User: The target is a bacterial tRNA-specific adenosine deaminase, and the binder is a 78-residue minibinder.

Target: MKQFFMKLALEEAKKALETGDVPIGCVITYRGEVIAKDHNRVEEFSDPTAHAEILAISTAGRKIGVKNLRECEIYVTLEPCPMCAGAIALAGFKKLYFGAFNLKHGAVANRFFIAEEYKIPWEHIPCKECENLLKEFFKGVRKGEF

Starting binder: SLAEYVRIARRFLAEARREGESPAKIRAFEIDVRITELRLRLAQARERGASPGEIAELERLLREAEAEDEAHEEEHGF

In silico complex, binder last:
């Protein structure tokens, strides 16, 4: 099921392209069921905090209650930035999965180690499509940094 | 919905076959289809008040598919 949920997050990521947003998607599961999914909406909402993870966490918390997030798993197409890694850590997610490393701003395995600091288990699920989707997006955009 | 996840799982399997994915990846998608189908069948059986024997058999089949999924993920990483 890990591959299924990551591919579902990838499909969610593709929706961000419709608004010119960076194509990042997130899926949250509770006891093996999808309870929230969203994509990056920074451009769509004119909101620098409207990351896929933040939007999906907000929806999941409203749906099942904040304390039950500790039983949830979270799938993200790109390694979370410091803001999102912090949100995941403070929510106390059971496990974090991500598809592509974020070499510039990653806060799990690269620039910071927030998941380790808060004892949030994580796993890299290799996702070539997640990497390629981001590469193609930035090929079409004049500025190339996250 | 569980019915939506069955359709999505079947589509992912069809895409994987069309794109010539590895046998191990195709098998992972086949297991995903089986799990999503069994979850739907179990939910439907419960809703219509199926016999305890039918419910128990569907639960057994689902546990077997989930165990196969875990074993396949441990062997191949997906």
């Amino acid at each position: 099921m890990k591959q299924f949920f990551m591919k579902l997050a990838l499909e969610e990521a593709k929706k961000a392209l419709e608004t010119g947003d960076v194509p990042i998607g997130c899926v949250i599961t509770y006891r093996g069921e999808v309870i929230a999914k969203d994509h990056n909406r920074v451009e769509e909402f004119s909101d620098p905090t409207a990351h896929a993870e933040i939007l999906a966490i907000s929806t999941a918390g409203r749906k099942i209650g904040v304390k039950n997030l500790r039983e949830c798993e979270i799938y993200v197409t790109l390694e979370p930035c410091p803001m999102c890694a912090g949100a995941i850590a403070l929510a106390g997610f059971k496990k974090l999965y991500f598809g592509a490393f974020n070499l510039k701003h990653g806060a799990v395995a690269n620039r910071f180690f927030i998941a380790e600091e808060y004892k949030i288990p994580w796993e890299h699920i290799p996702c070539k499509e997640c990497e390629n989707l981001l590469k193609e997006f930035f090929k079409g955009v004049r500025k190339g940094e996250f | 919905s569980l019915a939506e996840y069955v359709r999505i799982a079947r589509r992912f399997l069809a895409e994987a076959r069309r794109e010539g994915e590895s046998p191990a990846k195709i098998r992972a998608f086949e297991i995903d289809v089986r799990i999503t189908e069994l979850r739907l069948r179990l939910a439907q059986a419960r809703e219509r008040g199926a016999s305890p024997g039918e419910i128990a058999e569907l639960e057994r089949l689902l546990r077997e598919a989930e165990a196969e999924d875990e074993a396949h993920e441990e062997e191949h990483g997906f």

What is the site like?

Expert: It spans the target's N-terminus and first helix, nearby strand and loop residues between Arg31 and Lys37, and Glu123 and Glu129. All structures and binding changes here are computed predictions, not experimental observations.

User: What does I8D do in the binder's first helix?

Expert: Ile8 has no contacts to assign, since the model cannot place the starting binder reliably. The mutant is more likely to bind, by the model, and becomes the working design. Asp8 lies against target Phe4 and Leu8, though that hardly explains why an acid outdoes isoleucine.

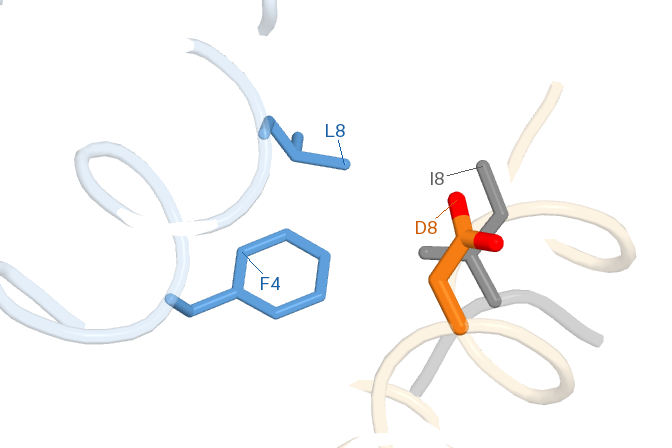
I8D beside target Phe4 and Leu8, with the old side chain gray, the new one orange and target residues blue. Here and below, any dashes link polar atoms that lie close in one sampled model; some don't hold up in repeat predictions, and the text doesn't count them.

User: And F78L, at the binder's tail?

Expert: Phe78 grazes target Gln3. The predicted chance of binding is essentially unchanged, so Phe78 stays. Leucine makes the same faint contact, while binder Glu73 loses its hydrogen bond to the backbone of target Lys2.

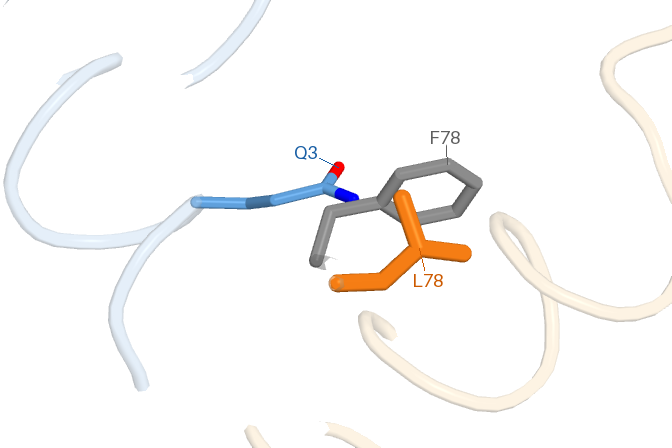
F78L near target Gln3.

User: What about K25I in the second helix?

Expert: Lys25 brushes target Gln3 and Pro126. The model finds this mutant less likely to bind, and it is dropped. Ile25 makes no lasting contact, binder Asp8 leaves target Leu8, and Glu73 again loses its bond to target Lys2. The shorter side chain may not reach in this pose.

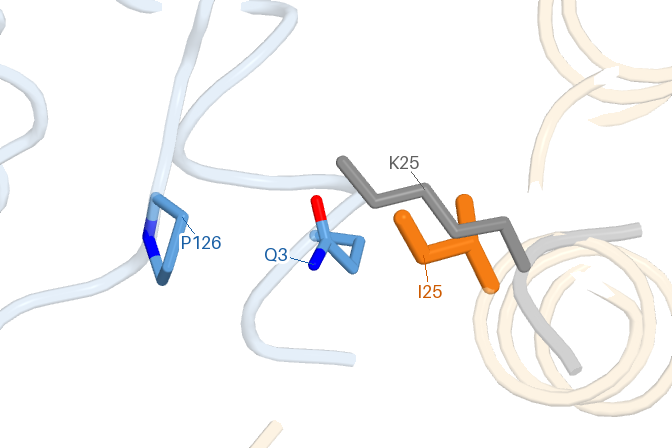
K25I with target Gln3 and Pro126.

User: How does E4M fare?

Expert: Binder Glu4 has no consistent target contact. Binding is about as likely as before, by the model, so glutamate remains. Methionine finds no partner either, which probably explains the indifference.

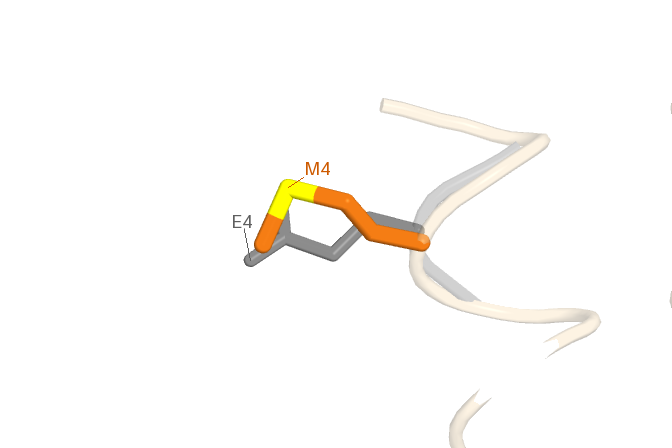
E4M, with no target residue close enough to draw.

User: What happens with D32A+D69S?

Expert: Both aspartates hydrogen-bond to the backbone of target Met1, and Asp32 also rests on Met1 and Phe4. Together the mutations make binding more likely in the model, and both are kept. Ser69 retains its bond, while Ala32 contacts only Phe4. Binder Tyr5, Thr36 and Arg39 gain contact with target Leu8, Phe4 and Glu33 respectively, although Asp8 leaves target Phe4 and Phe29 leaves target Lys7. Less charge beside a greasy patch may help, but this mutant cannot separate the two changes.

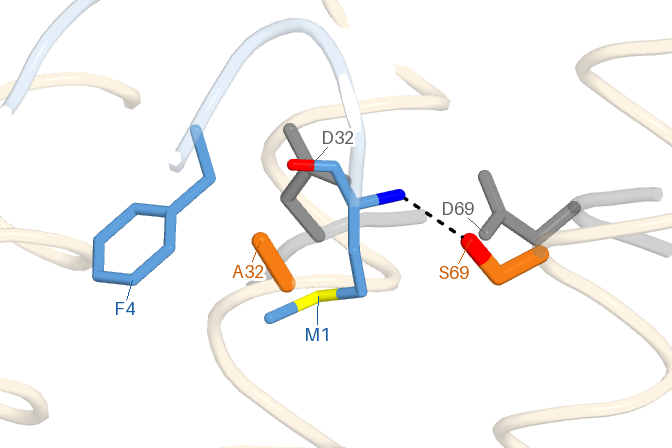
D32A+D69S around target Met1 and Phe4.

User: And A9E+F29V?

Expert: Binder Ala9 sits against target Phe4, and Phe29 against target Gln3. By the model, the mutant is far less likely to bind, and it is discarded. It has no dependable pose. Glutamate may crowd the Phe4 ring with charge, or valine may cover too little surface.

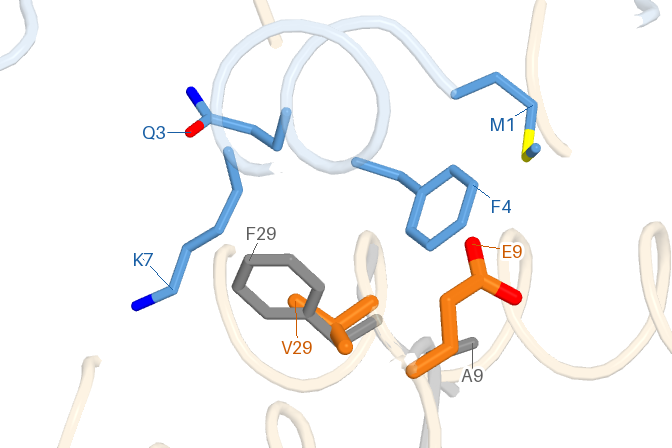
A9E+F29V laid onto the earlier pose, with target Met1, Gln3, Phe4 and Lys7.

User: What does K25I do in the present working design?

Expert: Lys25 now just skims target Gln3. This time the model rates the mutant more likely to bind, and Ile25 is adopted. It settles against Gln3. Presumably D32A+D69S adjusts the pose enough to bring it within reach.

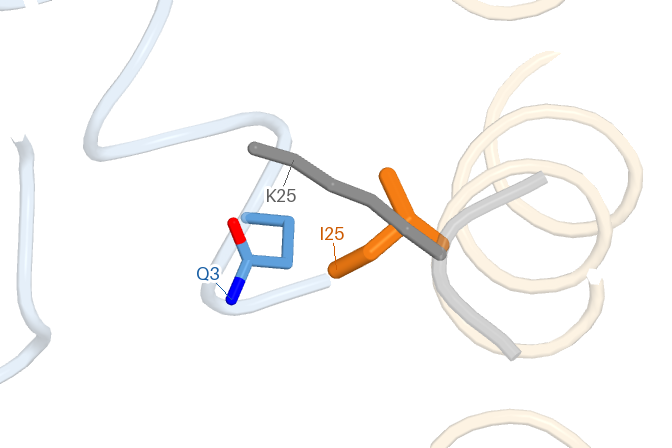
K25I beside target Gln3.

User: And F78L in this background?

Expert: Phe78 hydrogen-bonds through its backbone to target Lys2. Binding becomes more likely, by the model, so Leu78 is carried forward. It keeps that bond and adds contact with target Gln3, perhaps fitting better than the rigid ring. Binder Phe29 regains target Lys7 and Glu73 meets target Met1, though binder Glu19 nears the similarly charged target Glu129.

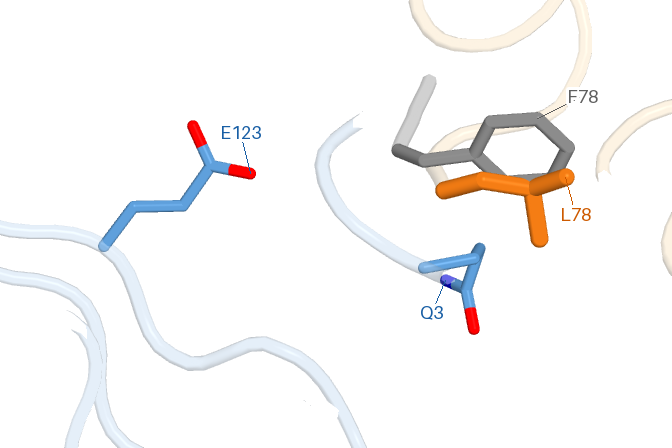
F78L with target Gln3 and Glu123.

User: What comes of I35T+L78R?

Expert: Binder Ile35 leans on target Met1, while Leu78 holds target Lys2 and Gln3. The model makes this mutant much less likely to bind, and neither mutation stays. Thr35 still touches Met1, but Arg78 has no stable contact, and binder Glu73 loses its packing on Met1 and its bond to the Gln3 backbone. Repulsion between arginine and Lys2 could contribute, as could threonine's smaller nonpolar surface.

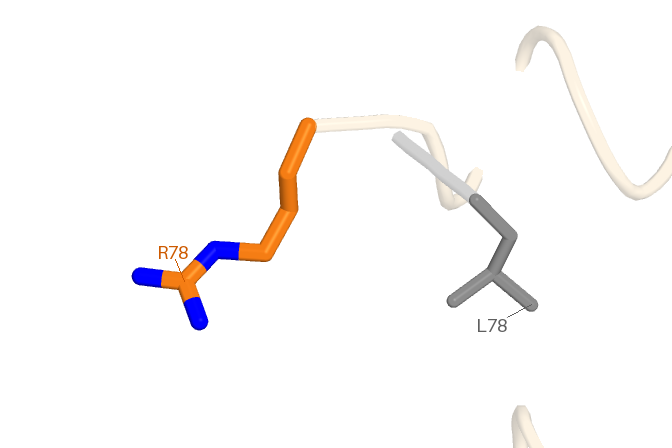
L78R, with the old binder laid onto the new pose and no target residue close enough to draw.

User: What about S69D?

Expert: Ser69 hydrogen-bonds to the backbone of target Met1. Restoring aspartate leaves the binder less likely to bind, by the model, so serine stays. Asp69 keeps the bond and presses on Met1, but binder Glu73 loses the same Met1 and Gln3 contacts. Binder Arg39 trades its salt bridge with target Glu33 for contact with Gly32. A second acid may compete with Glu73 around the target's N-terminus.

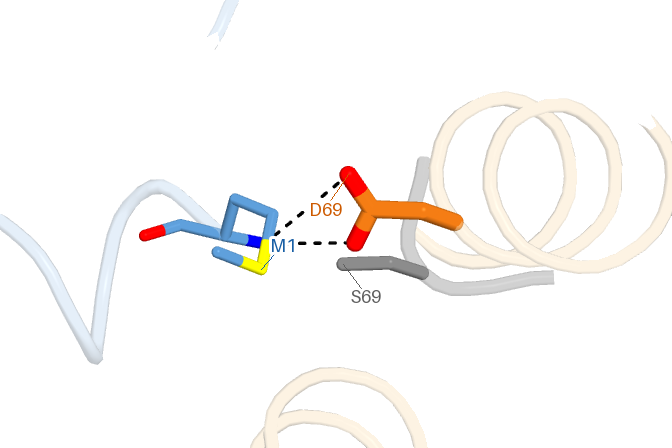
S69D beside target Met1.

User: How does Y5M do?

Expert: Binder Tyr5 covers target Phe4, Leu8 and Val34. The model sees little difference in the likelihood of binding, and tyrosine is retained. Met5 contacts target Phe4, Phe5, Glu33 and Val34, while binder Asp8 regains Phe4 and Arg39 loses its salt bridge. Gains and losses may cancel, with either large side chain able to cover this patch.

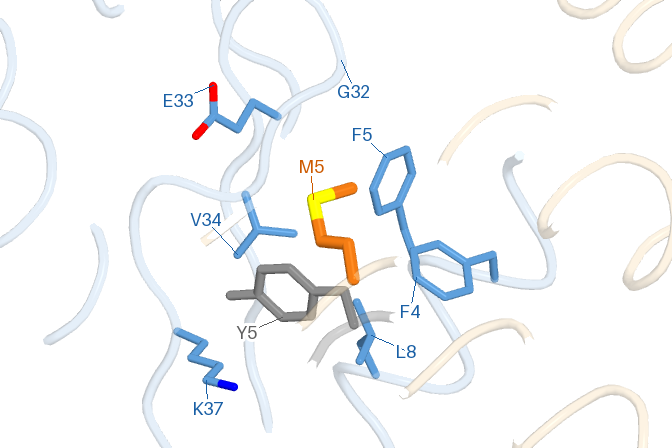
Y5M among target Phe4, Phe5, Leu8, Glu33 and Val34.

User: And R39T?

Expert: Binder Arg39 lies along target Glu33 and forms a salt bridge with it. Binding is less likely with threonine, according to the model, so arginine remains. Thr39 has no persistent contact, probably lacking both the reach and the charge.

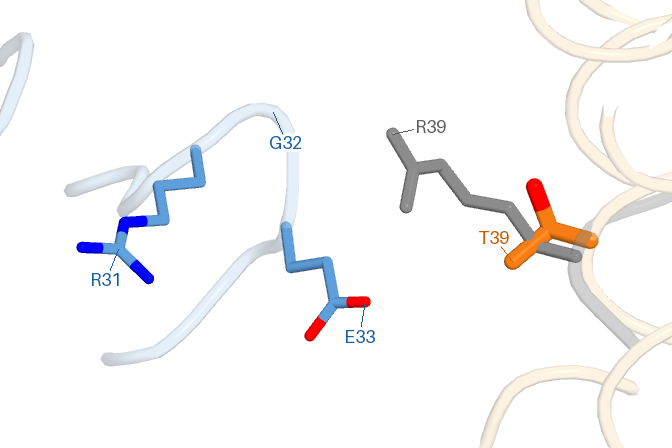
R39T near target Arg31, Gly32 and Glu33.

User: What does L2A+R11S do?

Expert: Binder Leu2 grazes target Glu33, and binder Arg11 forms a salt bridge with target Glu11. This mutant is more likely to bind, by the model, and becomes the working design. Neither new residue stays in touch with the target. Instead, binder Glu4 pairs with target Lys37 and Asp8 returns to target Phe4, although binder Glu15 approaches target Glu129. Trimming these side chains may let the helix settle differently, but neither mutation can be credited alone.

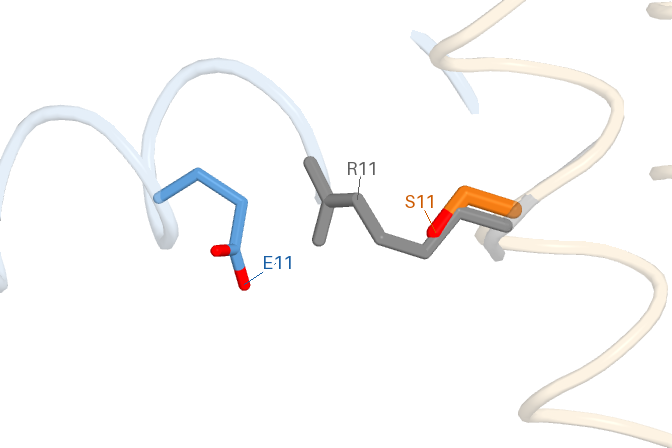
R11S beside target Glu11.

User: What about I35K+E73L?

Expert: Binder Ile35 rests on target Met1. Glu73 hydrogen-bonds to the backbone of target Met1, Lys2 and Gln3, and lies against the first two. The predicted likelihood of binding falls sharply, and the pair is rejected. No reliable pose remains. Leucine's side chain cannot accept those hydrogen bonds, and lysine brings positive charge near the N-terminus; either could be responsible.

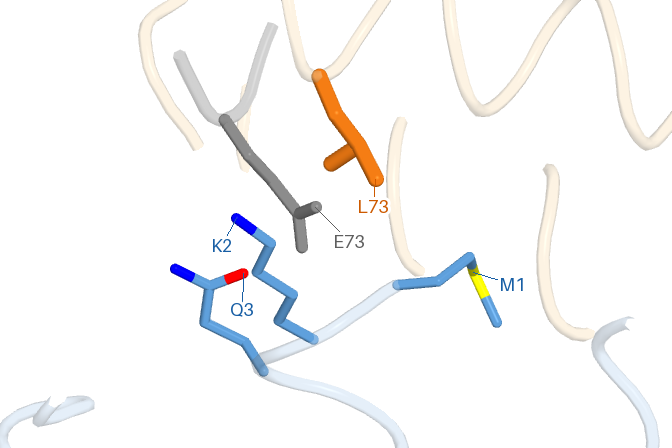
E73L with target Met1, Lys2 and Gln3.

User: How does L78D fare?

Expert: Leu78 has its backbone bond to target Lys2 and its contact with Gln3. With aspartate, the model judges binding less likely, so leucine stays. Asp78 still meets Gln3 but loses the Lys2 bond. Binder Glu73 gives up its Met1 packing and Gln3 bond, and Arg39 its bond to the backbone of target Arg31. A charged tail seems to unsettle the surrounding contacts.

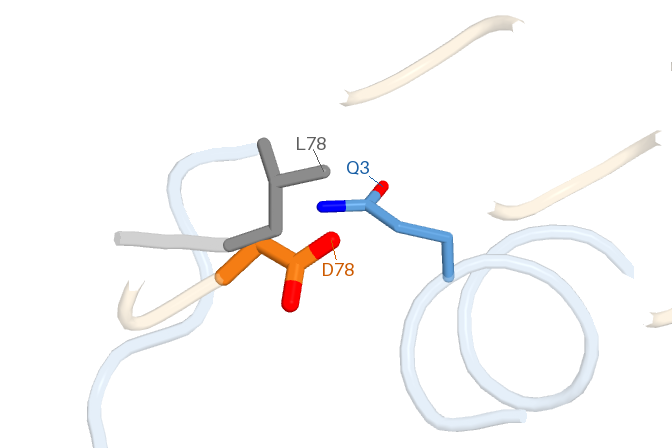
L78D beside target Gln3.

User: And L78N?

Expert: It replaces the same leucine, which holds target Lys2 and Gln3. This mutant is also less likely to bind, by the model, and is set aside. Asn78 only brushes target Lys2 and Glu123, and binder Glu73 and Arg39 suffer the same losses. Since asparagine is neutral, polarity rather than charge alone is probably the trouble.

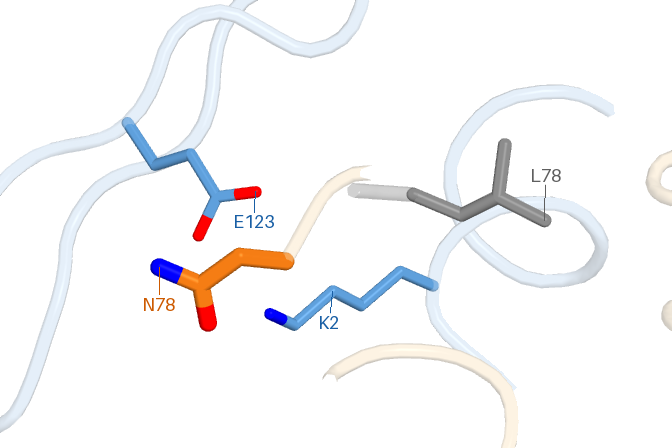
L78N near target Lys2 and Glu123, with the old binder laid onto the new pose.

User: Which design comes out best?

Expert: The working design, carrying L2A+I8D+R11S+K25I+D32A+D69S+F78L. By the model, it is far more likely to bind than the start, and its interface is predicted with confidence.

Final binder: SAAEYVRDARSFLAEARREGESPAIIRAFEIAVRITELRLRLAQARERGASPGEIAELERLLREAEAESEAHEEEHGL

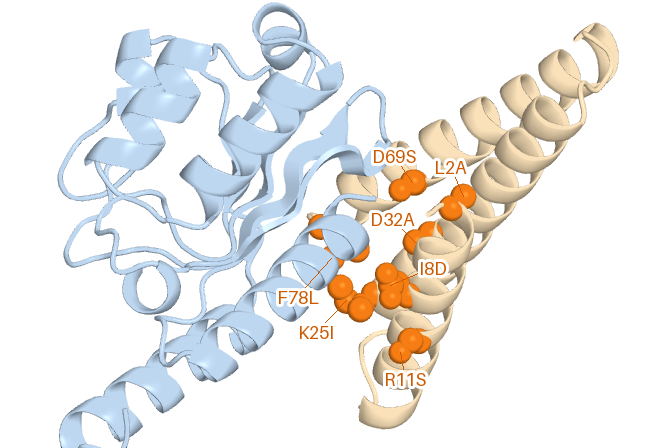
The final complex, with the target pale blue, the binder pale orange and side chains that differ from the start as orange spheres.

User: What does this target want from a binder?

Expert: The predictions favor covering target Phe4 and Leu8 with mostly uncharged side chains. Binder Tyr5 and Phe12 lie over both, with methionine an acceptable substitute at 5, while the smaller Ala9, Ala32 and Thr36 surround Phe4. Asp8 is the charged exception, preferred to isoleucine.

At the target's N-terminus, they favor hydrogen bonds to the backbone from binder Glu73 and a neutral Ser69, with Ile35 against Met1. Target Gln3 takes nonpolar neighbors, including Ile25, Phe29 and Leu78, though Ile25 and Leu78 help only once other mutations are in place.

At the rim, binder Arg39 pairs with target Glu33, Glu4 with Lys37 and Glu15 with Lys7, but the salt bridge to target Glu11 appears dispensable. The predictions argue against aspartate at binder position 69, threonine at 39, polar or charged residues at 78, and the combinations A9E+F29V, I35T+L78R and I35K+E73L.